Side-chain swaps in a minibinder against a MarR family regulator

The target is a bacterial MarR family transcriptional regulator: MELTSWISLALMRIGTGMATAFDRFFADLGVNQAQFRMLLAVWEHGGQEGIAPSQLAHHLLVERGTVSVMSQRMVKLGWLQRLSGPDRRSHRLVLTAAGGEVLERVAERATRLGSDTFANIGEEELRQTKRLLQLIEERLHEAKP

The starting minibinder has 63 residues: SEEEEEMRKQYRAARRIVNKIERHRRRHGHHHGHSDDDEEEEAEYKAAKRQIRLSRRFYGISD

In silico complex, binder last:
Amino acid sequence: MELTSWISLALMRIGTGMATAFDRFFADLGVNQAQFRMLLAVWEHGGQEGIAPSQLAHHLLVERGTVSVMSQRMVKLGWLQRLSGPDRRSHRLVLTAAGGEVLERVAERATRLGSDTFANIGEEELRQTKRLLQLIEERLHEAKP
Amino acid sequence: SEEEEEMRKQYRAARRIVNKIERHRRRHGHHHGHSDDDEEEEAEYKAAKRQIRLSRRFYGISD
Repeated sequence: MELTSWISLALMRIGTGMATAFDRFFADLGVNQAQFRMLLAVWEHGGQEGIAPSQLAHHLLVERGTVSVMSQRMVKLGWLQRLSGPDRRSHRLVLTAAGGEVLERVAERATRLGSDTFANIGEEELRQTKRLLQLIEERLHEAKP
Repeated sequence: SEEEEEMRKQYRAARRIVNKIERHRRRHGHHHGHSDDDEEEEAEYKAAKRQIRLSRRFYGISD
């Protein structure tokens, strides 16, 4: 298999595997990986003013329809809140105190639970891997359908 | 990175809020729980402390 094809398929398998593991480890908190990714992105990029759904879809590398369905669910859960955007006909999503607490509970348990996935991998190798993944992600953000 | 720099800015802003409130409390010795201003201040304090904890956890920021 060609090297870049192998890497692309491996990223797909690893992404699925990490999501499955997350959902198993955090099931009792009532949050799945997709919801966690959205909470984190809203916290990272929204600040006090919130983030538009189209910007959120961009950061998550998902379709706008996916953001629409999931954010509606998370507003009903009380983790996100809708606010009027700069334009009165648009809305922005902002993290609630309850959503922030979910992020903290995930972070706390993740700290207490060791992970063998990255065990015995050197720090320099991890930093180089991060740099390469950031480059790939940036190129995906630049791609157009 | 631009994301790390923005997060450092948010971290410093949250630290200023925490420091301001804690300094005010040390000077005046207020006991809270019976005014709207006290409730709003406590909410702001809790939000700022959460921002600090999340910034440290996800970005490793500490200054």

The site is a mostly helical patch on the target, where F36, L40, W43, L103 and A107 form a hydrophobic surface bordered by acidic E44 and E104. The binder's second helix presents R50, Q51, R53, L54, R57, F58 and Y59, and its first helix adds E3 and M7. All structures and effects here come from a computer model, so they are plausible predictions that nobody has verified.

Each mutant is built on the best design so far, the incumbent, and compared with it. Swaps are always in the binder, and the residues they contact are the target's.

F58V with Y59F, placed in the starting design, shifts predicted binding very unfavorably. F58 reaches target F36, L40, W43 and A107, whereas the smaller valine keeps only W43. F59 still lies against W43 and E44 but lacks the hydroxyl that hydrogen bonds to E44. Elsewhere, binder E3 leaves H45 and sits near the like-charged E44, and binder R57 loses its hydrogen bond to T111. Either swap could be costly.

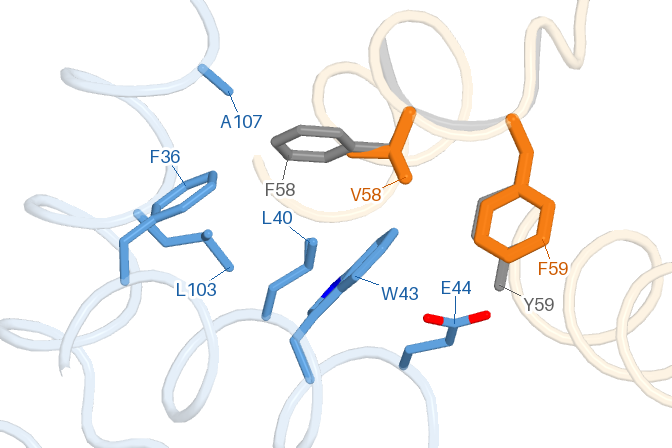
F58V and Y59F by target F36, L40, W43 and E44, with old side chains gray, new ones orange and target residues blue. Only one of the repeated predictions is pictured each time, with dashes for its possible hydrogen bonds; the text follows the consensus of the predictions, so the two can differ.

Following Q51M and L54H, predicted affinity decreases sharply, and the model cannot place the binder reliably. In the incumbent, Q51 rests on target W43 and hydrogen bonds to it, while L54 sits among W43, L103 and E104. Methionine is a poor substitute for a hydrogen-bonding amide, and histidine brings polarity to a largely oily spot, so both are suspects.

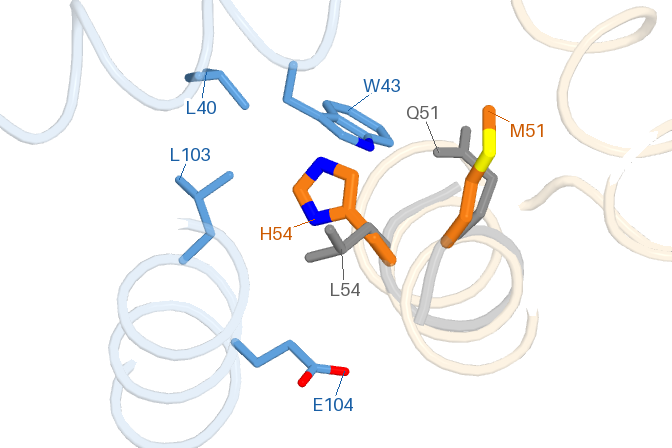
L54H and Q51M laid onto the earlier design's pose, near target L40, W43, L103 and E104.

The L54M, R57W mutant is predicted to be a weaker binder than the incumbent. Methionine keeps leucine's contacts with target W43, L103 and E104. Tryptophan stays against A107 but gives up arginine's hydrogen bonds to T111 and the A107 backbone. The visible loss is at 57, though the more flexible methionine may also fit less snugly.

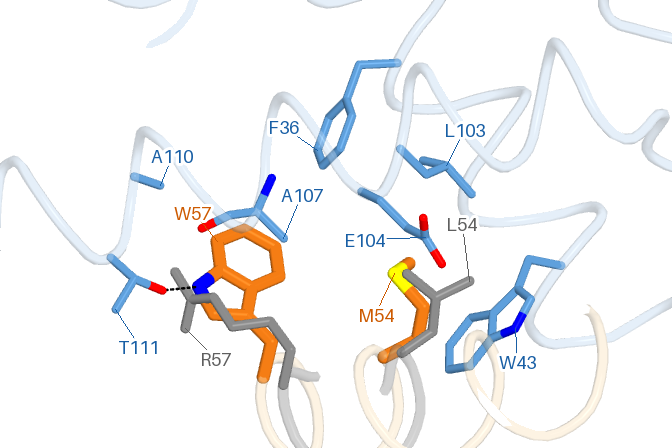
R57W and L54M near target W43, L103, E104, A107 and T111.

For the R53Q, L54V mutant, computed affinity falls steeply, with no dependable bound structure. Neutral glutamine cannot reproduce the salt bridge from R53 to target E104. Valine is shorter than leucine and less comfortable in a helix, so it may struggle to span W43 and L103.

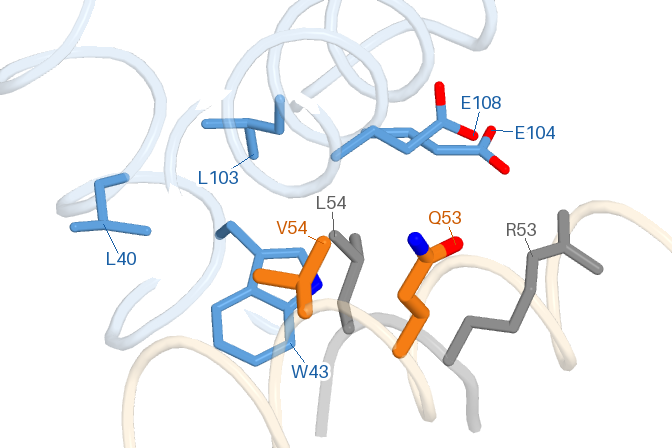
L54V and R53Q near target W43, L103 and E104.

Combining R57I and F58N seems to hurt badly in the model, which finds no convincing placement. Isoleucine cannot make the hydrogen bonds of R57, and asparagine offers a small polar amide where the F58 ring covered target F36, L40 and W43. Leaving that hydrophobic surface poorly covered is a likely cost, though the pairing prevents a firm verdict.

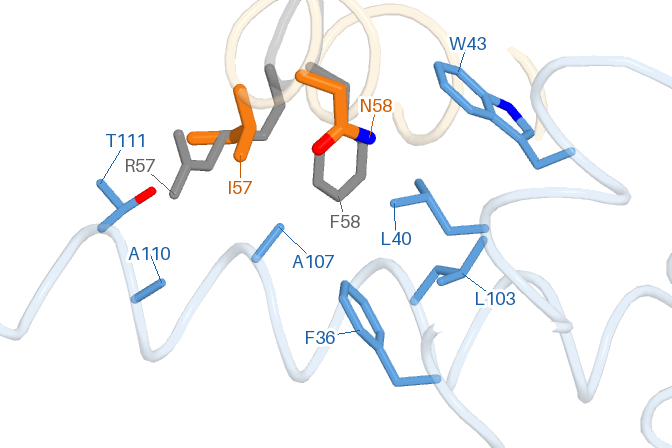
F58N and R57I near target F36, L40, W43, A107 and T111.

Putting R50F and R53H into the incumbent moves modelled binding strongly in the wrong direction and leaves the pose uncertain. Both arginines form salt bridges with target E104, and R50 also lies against G100. Phenylalanine and a mostly neutral histidine plausibly leave that carboxylate without a good partner.

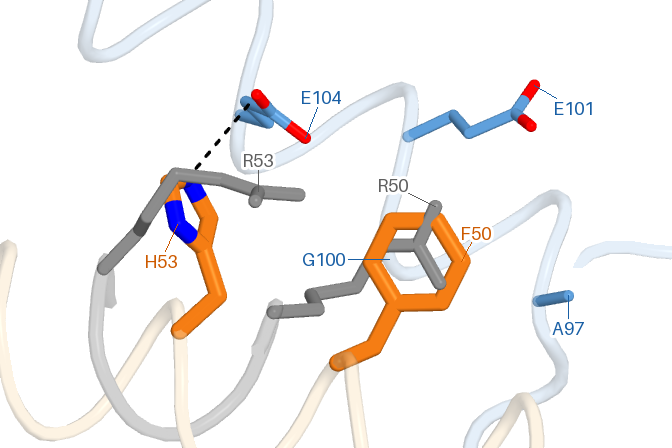
R50F and R53H near target A97, G100, E101 and E104.

With R50K and L54V, expected affinity drops far below the incumbent's, and again no binding geometry is trustworthy. Lysine retains the positive charge that R50 presents to target E104, yet the pair fails. Valine at 54 is shared with an earlier poor mutant, which hints that leucine's reach toward W43 and L103 matters, without clearing the lysine.

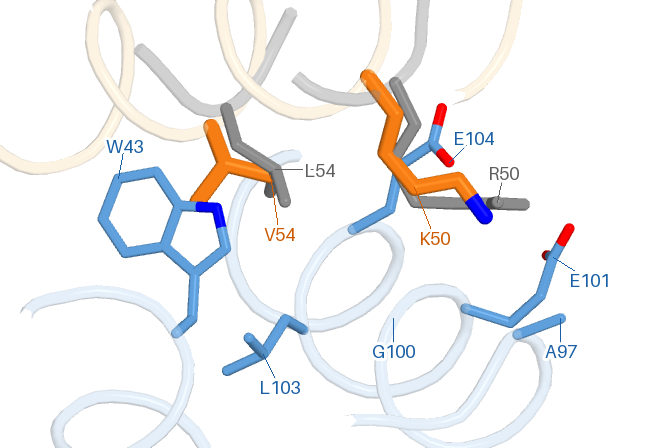
R50K and L54V near target W43, G100, L103 and E104.

The R50E, R57P mutant comes out as a much weaker binder in the prediction, without a settled pose. Glutamate replaces an attraction to target E104 with a likely repulsion. Proline removes the side chain that hydrogen bonds to A107 and T111, and it lacks the backbone NH a regular helix needs.

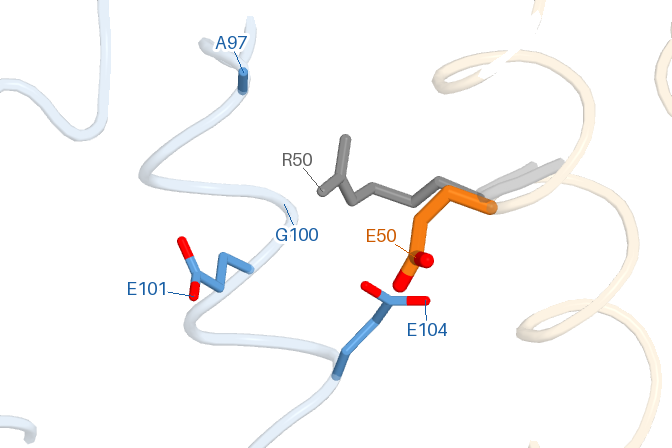
R50E laid onto the earlier design's pose, near target G100, E101 and E104.

For E3M with A13K, predicted affinity rises, and this mutant becomes the incumbent. E3 touches only target H45, while methionine lies along both E44 and H45. The swap also removes a negative charge near E44, which probably helps. Neither alanine nor lysine at 13 makes a steady target contact, so position 3 is the easier explanation, although lysine could act through overall charge or helix stability. In this new incumbent, binder R50 also touches A97, M7 lies against W43 and E44, and R57 rests on A107 and E108.

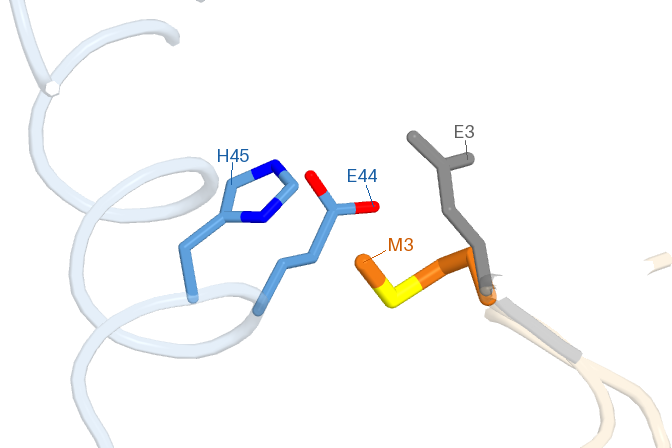
E3M beside target E44 and H45.

The R50E and F58I swaps together appear to do severe harm to predicted binding, and the binder has no reliable position. Glutamate again faces target E104 with the same charge. Isoleucine is hydrophobic, but it probably cannot spread across F36, L40, W43 and A107 as the flat phenylalanine ring does.

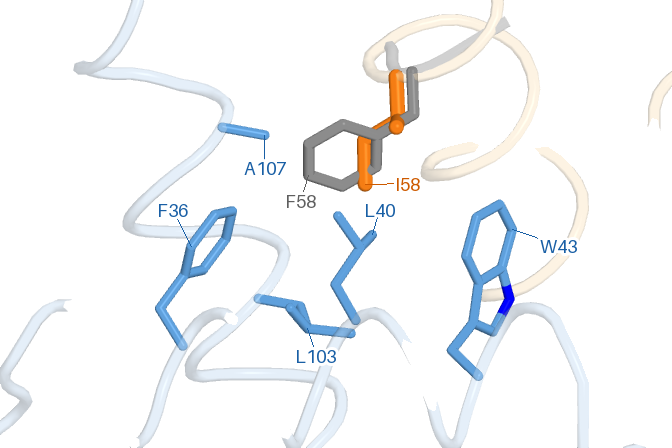
F58I laid onto the earlier design's pose, near target F36, L40, W43 and A107.

M3N and R50H, introduced into the incumbent, give a large unfavorable shift in computed binding and no clear pose. Asparagine is shorter and more polar than the methionine lying along target E44 and H45. Histidine has neither arginine's reach nor its dependable charge for E104. Both helices may therefore lose some grip.

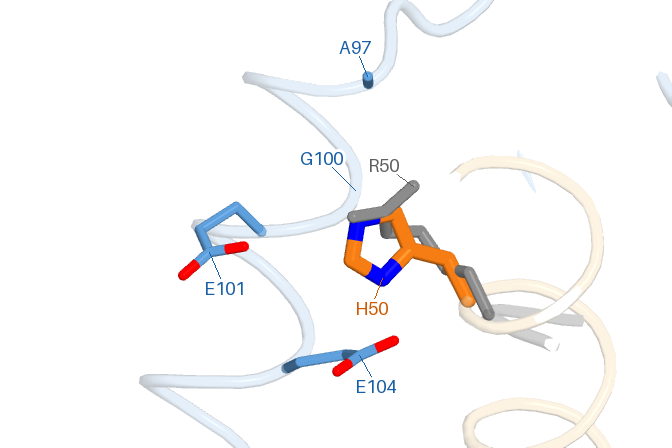
R50H near target A97, G100, E101 and E104.

After M3I and R50G, modelled affinity decreases relative to the incumbent. Isoleucine preserves the contacts with target E44 and H45. Glycine only grazes E104, giving up the salt bridge and the packing against A97 and G100, and it tends to loosen helices. That makes position 50 the likelier cause. The binder still docks, so an arginine there is evidently not required for a pose.

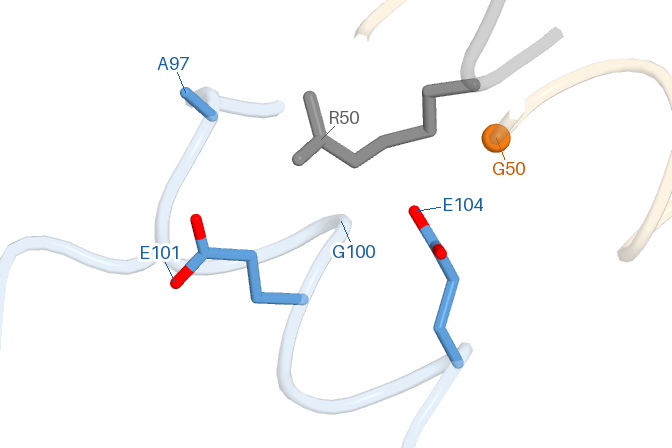
R50G near target A97, G100, E101 and E104.

Set against the incumbent, the M7V, Y59K mutant is a weaker predicted binder. Both new side chains still touch target W43 and E44, and lysine turns the tyrosine's hydrogen bond to E44 into a salt bridge. Binder Q10 picks up G47, while binder R50 stops packing against E104. These contacts do not readily explain the decline, though valine and lysine may cover W43 less well.

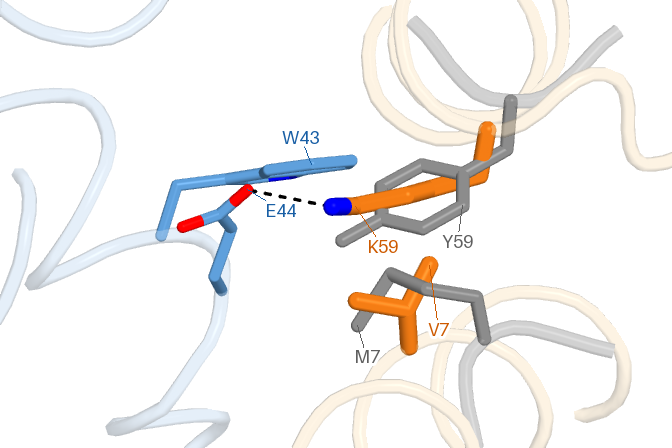
Y59K and M7V beside target W43 and E44.

For the M7L, R57P mutant, expected affinity falls a long way. Leucine keeps target W43 but loses E44, and proline keeps A107 but loses E108. Those modest losses probably understate the damage, since proline is likely to distort the helix right beside binder F58.

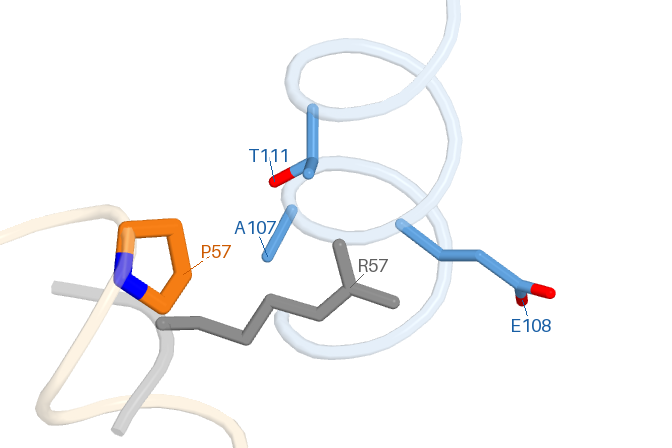
R57P near target A107, E108 and T111.

The R50Y, F58Y pair seems to hurt a great deal in the model. Y50 retains only target A97, losing G100 and the E104 salt bridge, while binder R53 gains packing against E104. Y58 keeps the phenylalanine's contacts, adds L103 and hydrogen bonds to its backbone. Extra contacts need not mean a better design: the losses at 50 may dominate, or burying a hydroxyl may cost more than its hydrogen bond repays.

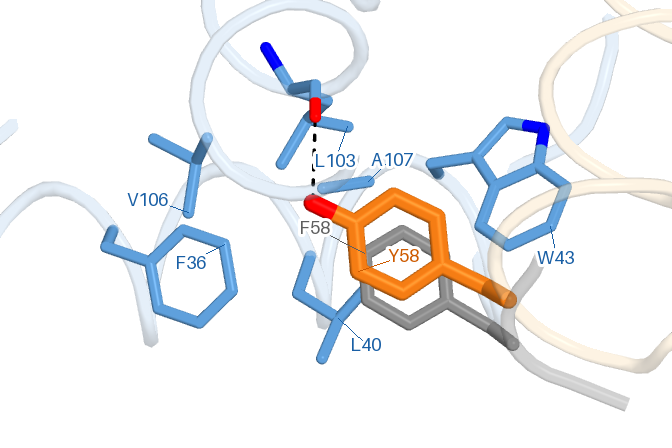
F58Y near target F36, L40, W43, L103 and A107.

S55A with Y59F, placed in the incumbent, shifts predicted binding very unfavorably. Serine and alanine at 55 both just brush target W43. Phenylalanine at 59 keeps the packing on W43 and E44 but loses the hydrogen bond to E44. With so little changing at 55, this points to the tyrosine hydroxyl, in line with the first mutant, though an effect of S55A is not excluded.

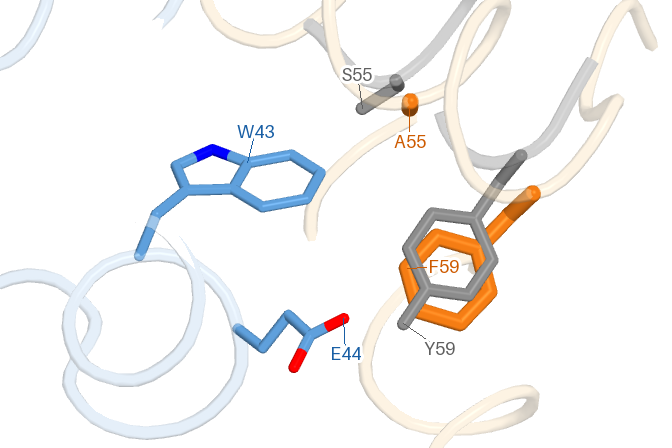
Y59F and S55A near target W43 and E44.

Following R50Q and R57L, predicted affinity increases, and this mutant takes over as the incumbent. Glutamine trades the salt bridge for hydrogen bonds to target E104 and the A97 backbone while staying against G100. Leucine keeps A107 and E108 and adds E104. Binder F58 now reaches L103 too, although Y59 no longer packs against E44. A well-placed amide can apparently stand in for charge at 50, and leucine, which favors helices more than isoleucine or proline, seems to suit 57. The gain belongs to the pair, as neither is tested alone.

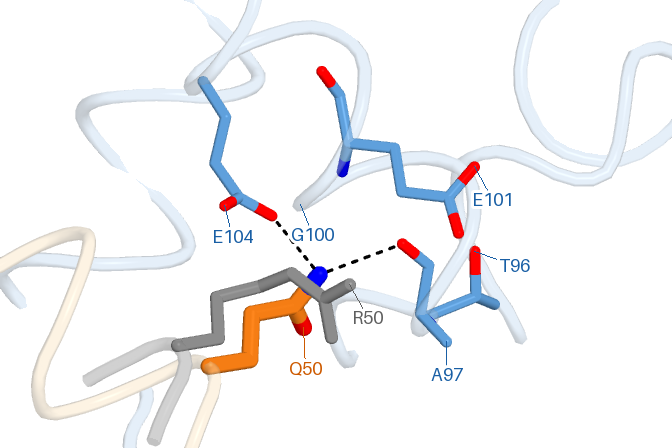
R50Q near target A97, G100, E101 and E104.

The K13E, R53I mutant is modelled as a weaker binder than the incumbent. K13 only skims target Q48, and glutamate there makes no lasting contact. Isoleucine at 53 touches E104 but cannot form a salt bridge. With position 50 now neutral, that removes the remaining positive partner of E104, a plausible cause, although the charge reversal at 13 could contribute near this acidic site.

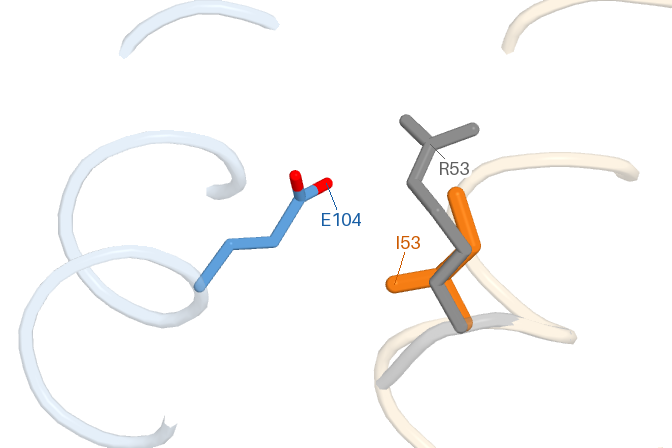
R53I beside target E104.

The best design overall carries E3M, A13K, R50Q and R57L. It is predicted to bind far better than the start, and the model is confident in its interface: SEMEEEMRKQYRKARRIVNKIERHRRRHGHHHGHSDDDEEEEAEYKAAKQQIRLSRLFYGISD

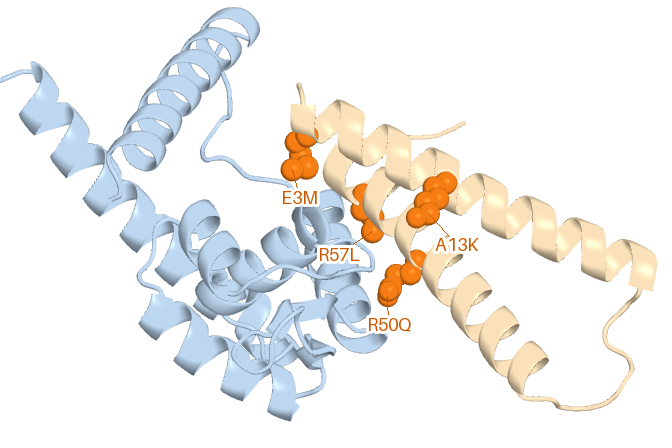
The final complex, with the target pale blue, the binder pale orange and side chains that differ from the start as orange spheres.

The predictions favor a hydrophobic center built from binder F58 and L54. Phenylalanine covers target F36, L40, W43, L103 and A107, with leucine beside it on W43, L103 and E104. Target W43 is the hub, also meeting binder M7, Y59 and the hydrogen-bonding Q51. Around that center, the model prefers specific polar partners for the acids: the Y59 hydroxyl for target E44, and R53 with Q50 for target E104. At the edges it favors uncharged, helix-friendly side chains, methionine at 3 along target E44 and H45 and leucine at 57 over A107 and E108.

The predictions argue against shrinking 54 or 58 or making them polar, removing the hydroxyl at 59 or the positive charge at 53, placing an acid or a ring at 50, and putting proline in the binding helix. Since every mutant carries two swaps, these preferences are inferences, firmest where several different pairings agree.